Substitution trials on a minibinder against an ester cyclase

Target, an ester cyclase from an unclassified Nitratireductor: MTVESKEQGVRDVIDAYVEAMNHGDIERLRQIFAPDCEIQGVTGTGAFSFAASIWRQLHDSLNMKLVVEDCVVEKNRAAVRFRETGRWTAPFLDFDAPTGNSYELVAMEWFEIENNQVQKRWGVRDAAAQARQLGFPVAAGPVRPKEDAA

Starting binder, 77 residues: SEEEGLAEAFRVLMQIRFVFGPLSDEQLARLIEKAVKKRGISEDSFFEFLEEQEKKGINKEYVRALLEAIRKKREEE

Folding the sequences together gives this model.
């Protein structure tokens, strides 16, 4: 197996992940992730179901879509830069007052692939940008200084 | 039940951490207040629940952040 063929296999898994995420296809995501996977540092038999419950809400309530802007692959590892967009149209987590506002953010995700499955997935998102754009959960923001209250 | 409400509040707060990453003590305190109020449980009961989670070592770093947010709120009162 050539380096190019192995790296194409990693890219194929990433493509399947993105397609499943964009369609809210939790059953497909379960097949894409290894049964003993680690997601964002969460391990154990419940790691996938915990993440999947969040991914379902991101898709159904925030209408999340991922666009790959760049992808670097080395051996069995990938770093992907995403543009994430969505619109808040239904209750999400404990927040029951959807605004209908749209959002756009940059996300970076790290993948380790083994046996054509995601073994580890870790990432960071510009979640502060998301919260500001959606009005969520900014209600817990800092107290405004008295000077600015005029 | 109160036990179900405590577990659900904890689960939702963990989900919020997963989505939004680390939050300030002030943001956490307000999210805790909302979560317990929505489920009709007391903050004191939730604090005791968190202390039990800390003893078990479950999500240790995050549980400590939640406990600290409540402690800081109590010190300001």

Helix 1 of the binder lies across a largely hydrophobic site. Binder M14, Q15 and F18 gather around target F50, while I16, V19 and F20 meet the target loop carrying F92, L93 and F95. From helix 2, binder K34, K38 and R39 face that loop's acidic residues, D94 and D96, and Q27 reaches another loop at target A140.

All structures and binding changes described here are computed predictions, not experimental observations. Each trial makes substitutions in the best binder so far, called the incumbent.

Trial 1 is K34I/R39I, in helix 2. K34 rests against target D94 and F95 and hydrogen-bonds to the D94 backbone, while R39 forms a salt bridge with D94. Predicted binding is sharply down from the starting design, which stays. I34 keeps only F95, and I39 has no lasting contact. Removing positive partners from D94 probably explains the drop, especially as binder E8 now sits near that like charge.

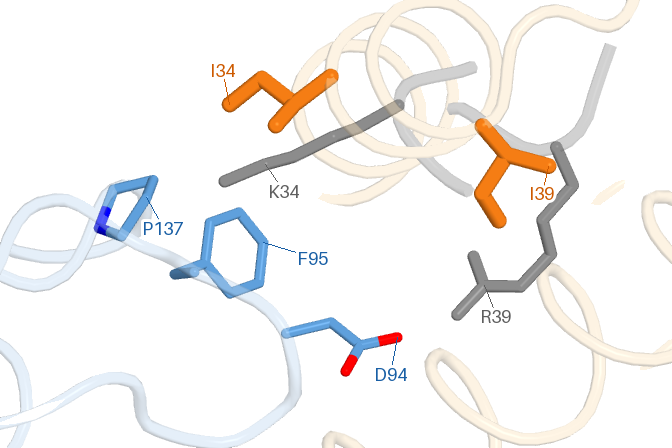
K34I/R39I beside target D94, F95 and P137, with old side chains gray, new ones orange and target residues blue. In every panel, a dashed line is a polar contact in that particular model; some don't hold up in repeat predictions, and the text doesn't count them.

Trial 2 is M14P/E26W. M14 in helix 1 touches target F50, and E26 in helix 2 has no stable partner on the target. The modeled complex suggests that the pair loosens binding, and it is dropped. P14 still meets F50, and W26 finds nothing to hold. The contacts do not explain the loss, but proline, lacking a backbone amide hydrogen, may destabilize helix 1.

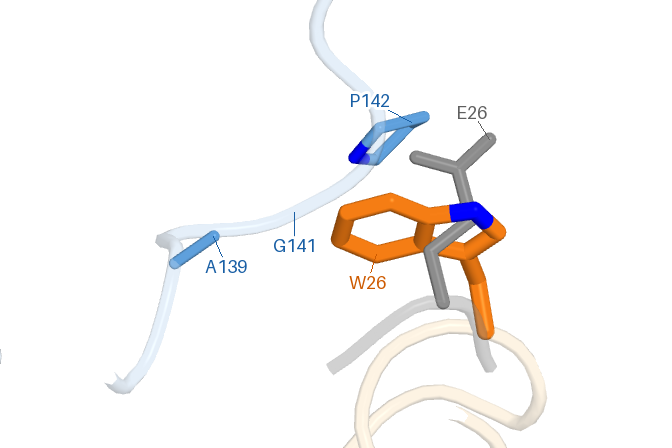
E26W, with target A139, G141 and P142.

Trial 3 is M14L/F18W, in helix 1. M14 touches target F50, and F18 lies against target I39, Q40, F50, A51 and I54. With these substitutions binding is likely to be better, and the design becomes the incumbent. L14 keeps F50. W18 gives up I39 and A51 but reaches target W55, and binder V19 loses a backbone hydrogen bond to target R125. The pair may fit this aromatic patch more snugly, though neither substitution can be credited alone.

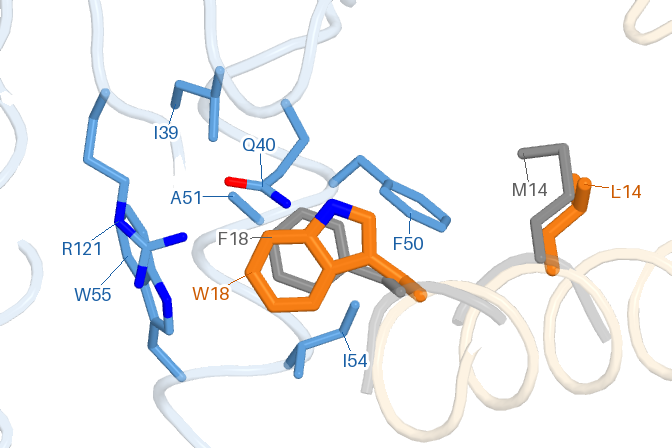
M14L/F18W, with target Q40, F50, I54 and W55.

Trial 4 is R11Y/R39M. In the incumbent, R11 of helix 1 hydrogen-bonds to target S53, and R39 pairs with target D94. Predicted binding goes down, so both arginines stay. Y11 leans on target F50, while M39 makes no sustained contact. The new ring contact apparently cannot repay the lost polar interactions, and as in trial 1, the missing salt bridge is a suspect.

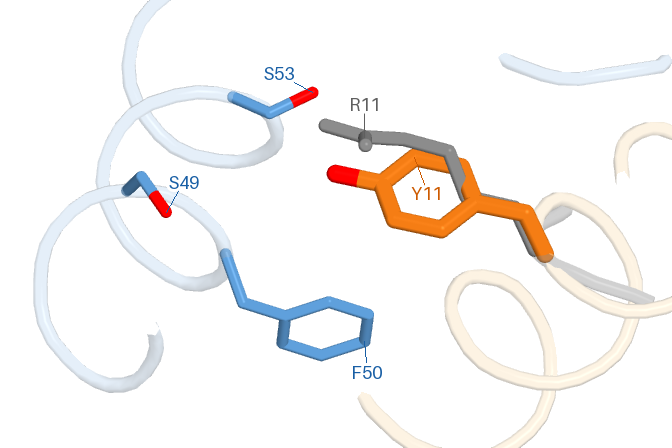
R11Y, with target S49, F50 and S53.

Trial 5 is F20I/S24I. F20, at the end of helix 1, nestles against target A131, F136 and V138, whereas S24 in the following loop has no regular contact. The model suggests that the pair greatly loosens binding, and it is discarded. The binder can no longer be placed reliably on the target, so new contacts cannot be read. A shorter, branched isoleucine may fail to replace the ring, although S24I could also disturb the loop.

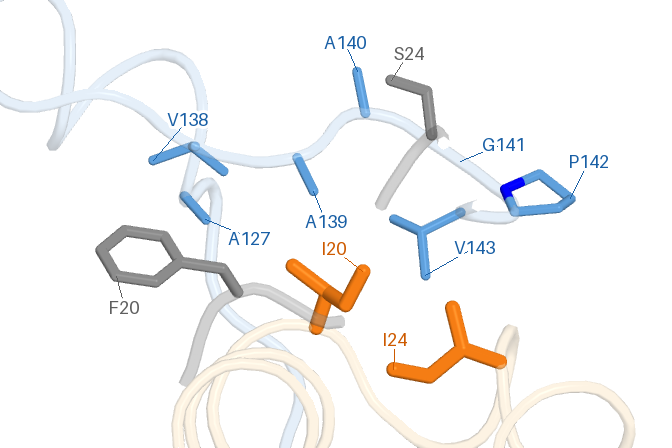
F20I/S24I, with target A127 and the stretch from V138 to V143.

Trial 6 is V12W/W18K, in helix 1. V12 touches target L93 and D94, and W18 covers target Q40, F50, I54 and W55. If both are replaced, binding is likely to be much poorer, so the incumbent holds. W12 adds target F95 and hydrogen bonds to D94 and the L93 backbone. K18 loses W55, while binder R11 and K38 lose their links to target S53 and D96, respectively. A charge at 18 may sit badly on the hydrophobic patch, or bulk at 12 may displace its neighbors.

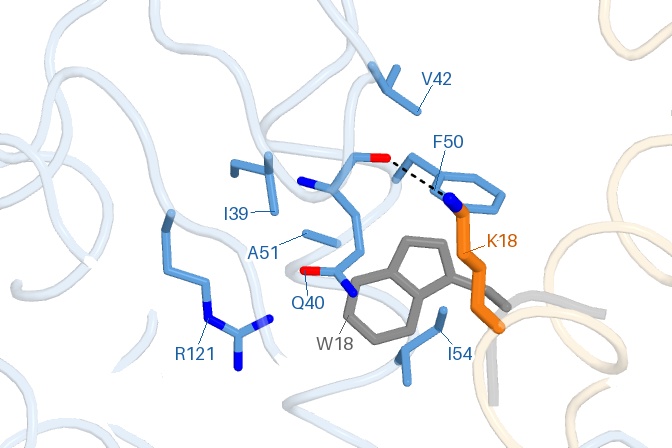
W18K, with target Q40, F50, I54 and R121.

Trial 7 is K37E/K38R, in helix 2. K37 does not engage the target, while K38 forms salt bridges with target D94 and D96. Predicted binding is flat, and the incumbent stays. R38 keeps both bridges and also rests on D94, and E37 remains free. Either positive side chain seems to serve at 38.

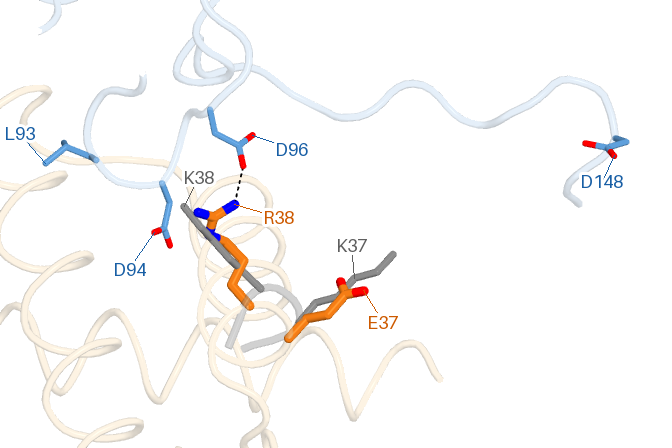
K37E/K38R, with target L93, D94 and D96.

Trial 8 is Q15H/K38Y. Q15 sits among target F50, I54 and L93 and hydrogen-bonds to S53, and K38 bridges target D94 and D96. The modeled complex points to looser binding, so neither is kept. H15 retains the packing without the hydrogen bond, and Y38 touches D94 without either salt bridge. These polar losses probably outweigh gains elsewhere, including a restored backbone bond from binder V19 to target R125.

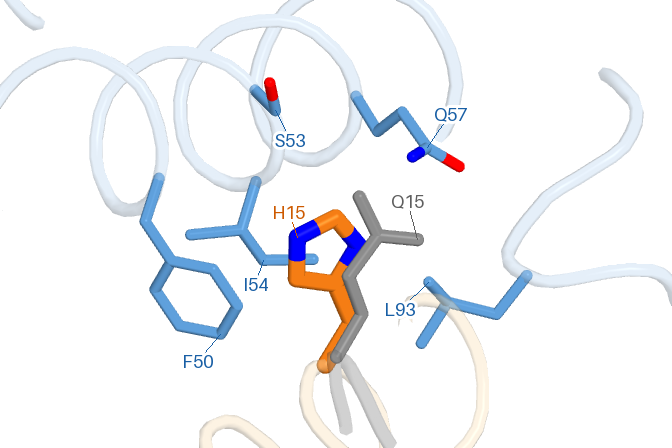
Q15H, with target F50, S53, I54 and L93.

Trial 9 is V19L/Q27D. V19 in helix 1 touches target L93, and Q27 in helix 2 lies on target V138 and A139. Binding is likely to be comparable, which leaves the incumbent in place. L19 shifts to target L58 and F92. D27 keeps V138 and hydrogen-bonds to the A139 backbone, while binder R11 releases target S53. This looks like an even exchange of interactions.

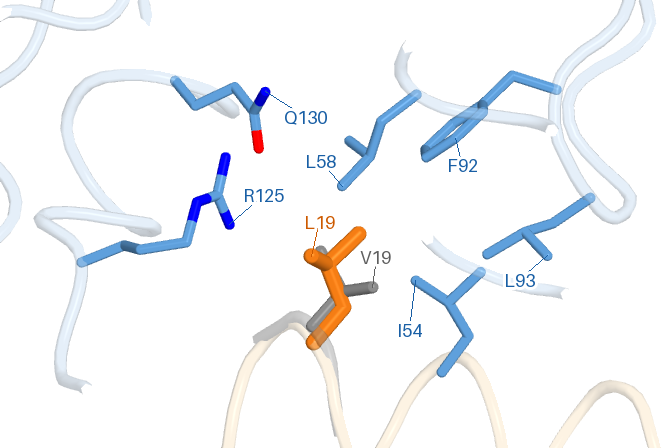
V19L, with target L58, F92 and L93.

Trial 10 is V19F/R30V. V19 meets target L93, and R30 in helix 2 only grazes target V143. Computed binding is level with the incumbent, which is retained. F19 spreads over target L58, F92, L93, R125 and Q130, V30 has no lasting partner, and binder R11 again releases target S53. The wider footprint brings no predicted benefit, for reasons the contacts leave unclear.

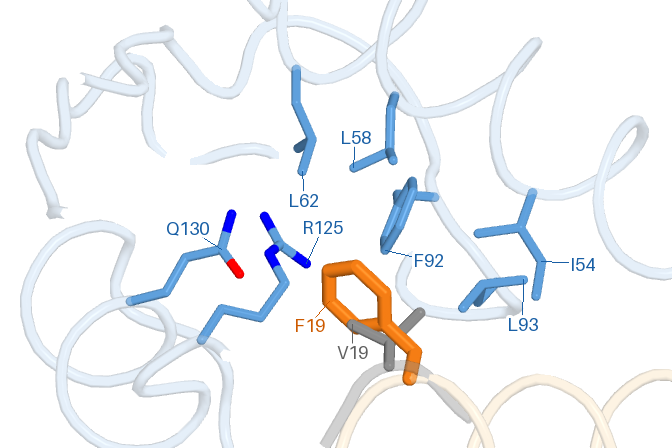
V19F, with target L58, F92, L93, R125 and Q130.

Trial 11 is L14A/E76A. L14 touches target F50, and E76 in helix 4 is outside the interface. The model suggests no real change in binding, and the pair is not adopted. A14 still reaches F50, A76 stays unengaged, and binder L31 picks up target V138. A small, helix-friendly side chain appears sufficient at 14.

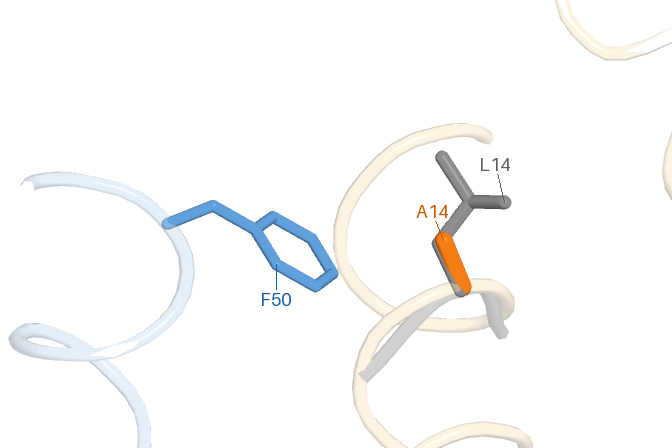
L14A, with target F50.

Trial 12 is V12K/Q27K. V12 rests on target L93 and D94, and Q27 on target V138 and A139. With both lysines in place, binding is likely to be similar, so the incumbent continues. K12 keeps the same neighbors, and K27 touches V138 and hydrogen-bonds to the A139 backbone. K12 forms no salt bridge with D94, which may be why its charge adds nothing evident.

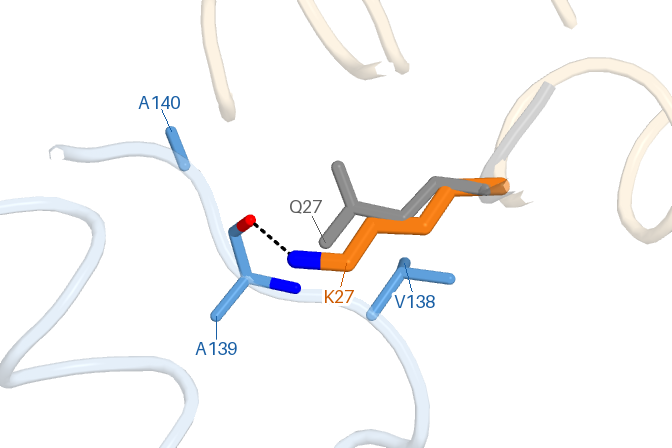
Q27K, with target V138, A139 and A140.

Trial 13 is V19W/E76I. V19 contacts target L93, and E76 has no target partner. Predicted binding falls, and the pair is set aside. W19 presses on target I54, L58, F92, L93, R125 and Q130 and hydrogen-bonds to Q130, while I76 stays off the target. The added contacts do not account for a loss. Since leucine and phenylalanine are tolerated at 19, tryptophan may exceed the available room, though E76I cannot be excluded.

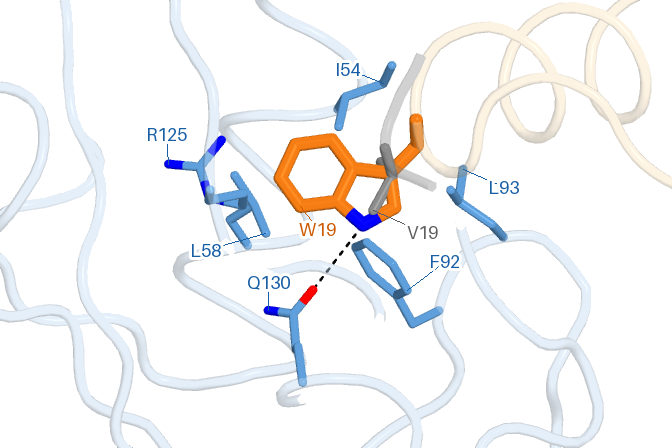
V19W, with target I54, L58, F92, L93, R125 and Q130.

Trial 14 is W18T/R30L. W18 lies against target Q40, F50, I54 and W55, and R30 brushes target V143. The modeled complex suggests essentially unchanged binding, and the incumbent stands. T18 holds only F50 and I54, L30 makes no steady contact, and binder L31 gains target V138. A large ring at 18 thus seems dispensable, which cautions against attributing the result of trial 3 to the W55 contact.

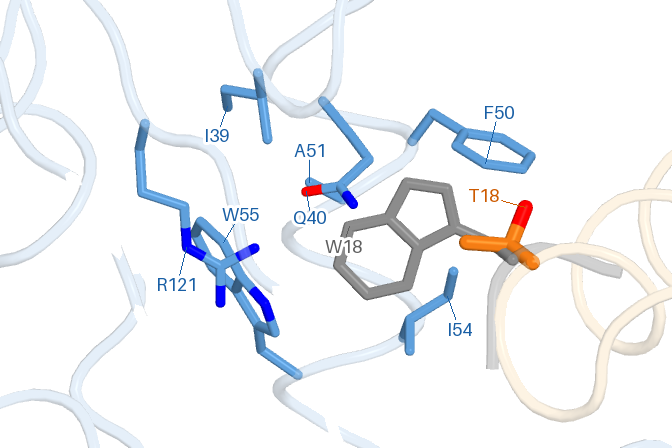
W18T, with target Q40, F50, I54 and W55.

Trial 15 is Q15N/K38A. Q15 touches target F50, I54 and L93 and bonds to S53, while K38 pairs with target D94 and D96. With both shortened, binding is likely to be far poorer, and neither is carried forward. N15 keeps only I54 and L93, A38 loses touch with the target, and binder R11 also lets go of S53. Lost reach at 15 and lost charge at 38 are both plausible causes, and the trial cannot separate them.

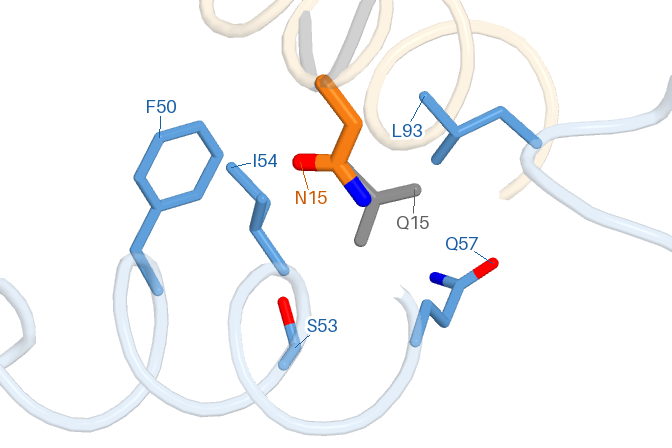
Q15N, with target F50, S53, I54 and L93.

Trial 16 is L23Q/Q27I. L23, in the loop after helix 1, has no persistent target contact, and Q27 lies on target V138 and A139. Predicted binding is up, making this the incumbent. Q23 settles against V138 and A139 and hydrogen-bonds to the A139 backbone. I27 keeps both neighbors, and binder L31 also meets V138. A polar partner for the backbone together with nonpolar cover for the side chains probably suits this target loop.

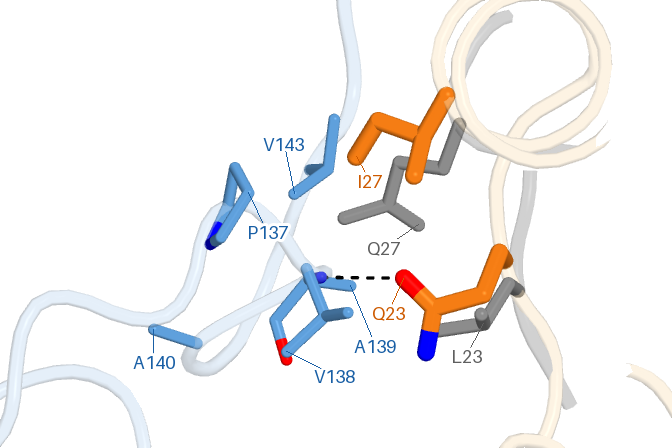
L23Q/Q27I, with target P137, V138, A139 and A140.

Trial 17 is Q15K/S24P. Q15 contacts target F50, I54 and L93 and hydrogen-bonds to S53, while loop residue S24 has no firm contact. The model suggests that the pair tightens binding, and both substitutions are kept. K15 preserves the packing and the hydrogen bond, and P24 gains target A139, although binder R11 leaves target S53 and binder L31 leaves target V138. Lysine's long carbon chain and polar tip appear to fill glutamine's role, and proline may stiffen the binder loop. Either could supply the gain.

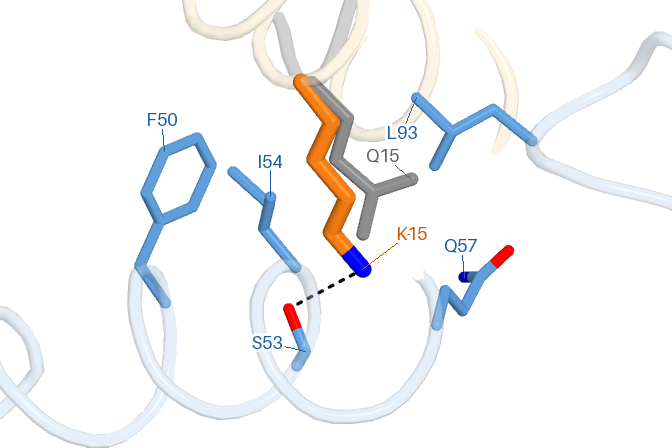
Q15K, with target F50, S53, I54 and L93.

The best design overall carries M14L/Q15K/F18W/L23Q/S24P/Q27I, from trials 3, 16 and 17. It is predicted to bind far better than the start, and its interface is modeled with confidence.

Final binder: SEEEGLAEAFRVLLKIRWVFGPQPDEILARLIEKAVKKRGISEDSFFEFLEEQEKKGINKEYVRALLEAIRKKREEE

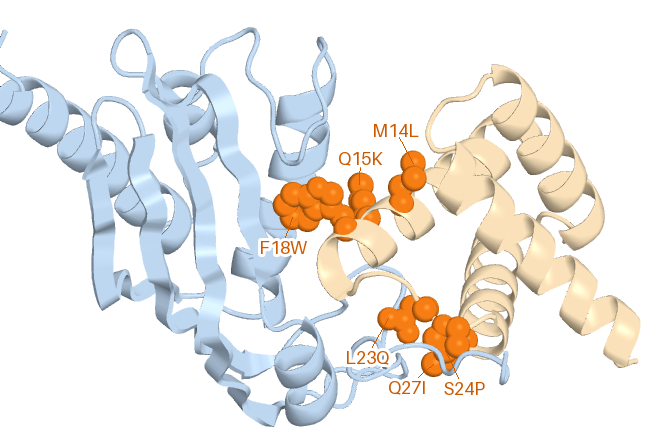
The final complex, with the target pale blue, the binder pale orange and side chains that differ from the start as orange spheres.

The predictions favor a binder whose helix 1 presents a mostly nonpolar face to target F50, I54, F92, L93 and F95. Binder position 15 suits a long side chain that can lie on this surface and still hydrogen-bond to target S53, as lysine and glutamine do. Leucine or alanine serves at 14, tryptophan or threonine at 18, and valine, leucine or phenylalanine at 19. Binder F20, against target A131, F136 and V138, appears worth keeping. Binder I16 and L31 cover target F95 but are untested.

Around that face, the predictions favor positive residues at binder 34, 38 and 39, opposite target D94 and D96. Beside target V138 and A139, they favor a glutamine at binder 23 that bonds to the target backbone, with proline at 24 and isoleucine at 27.

They disfavor removing those positive charges, and placing proline at binder 14, histidine or asparagine at 15, tryptophan at 19, isoleucine at 20, or tryptophan at 12 together with lysine at 18. Each of these lessons rests on paired substitutions, so assigning it to a single position remains an inference.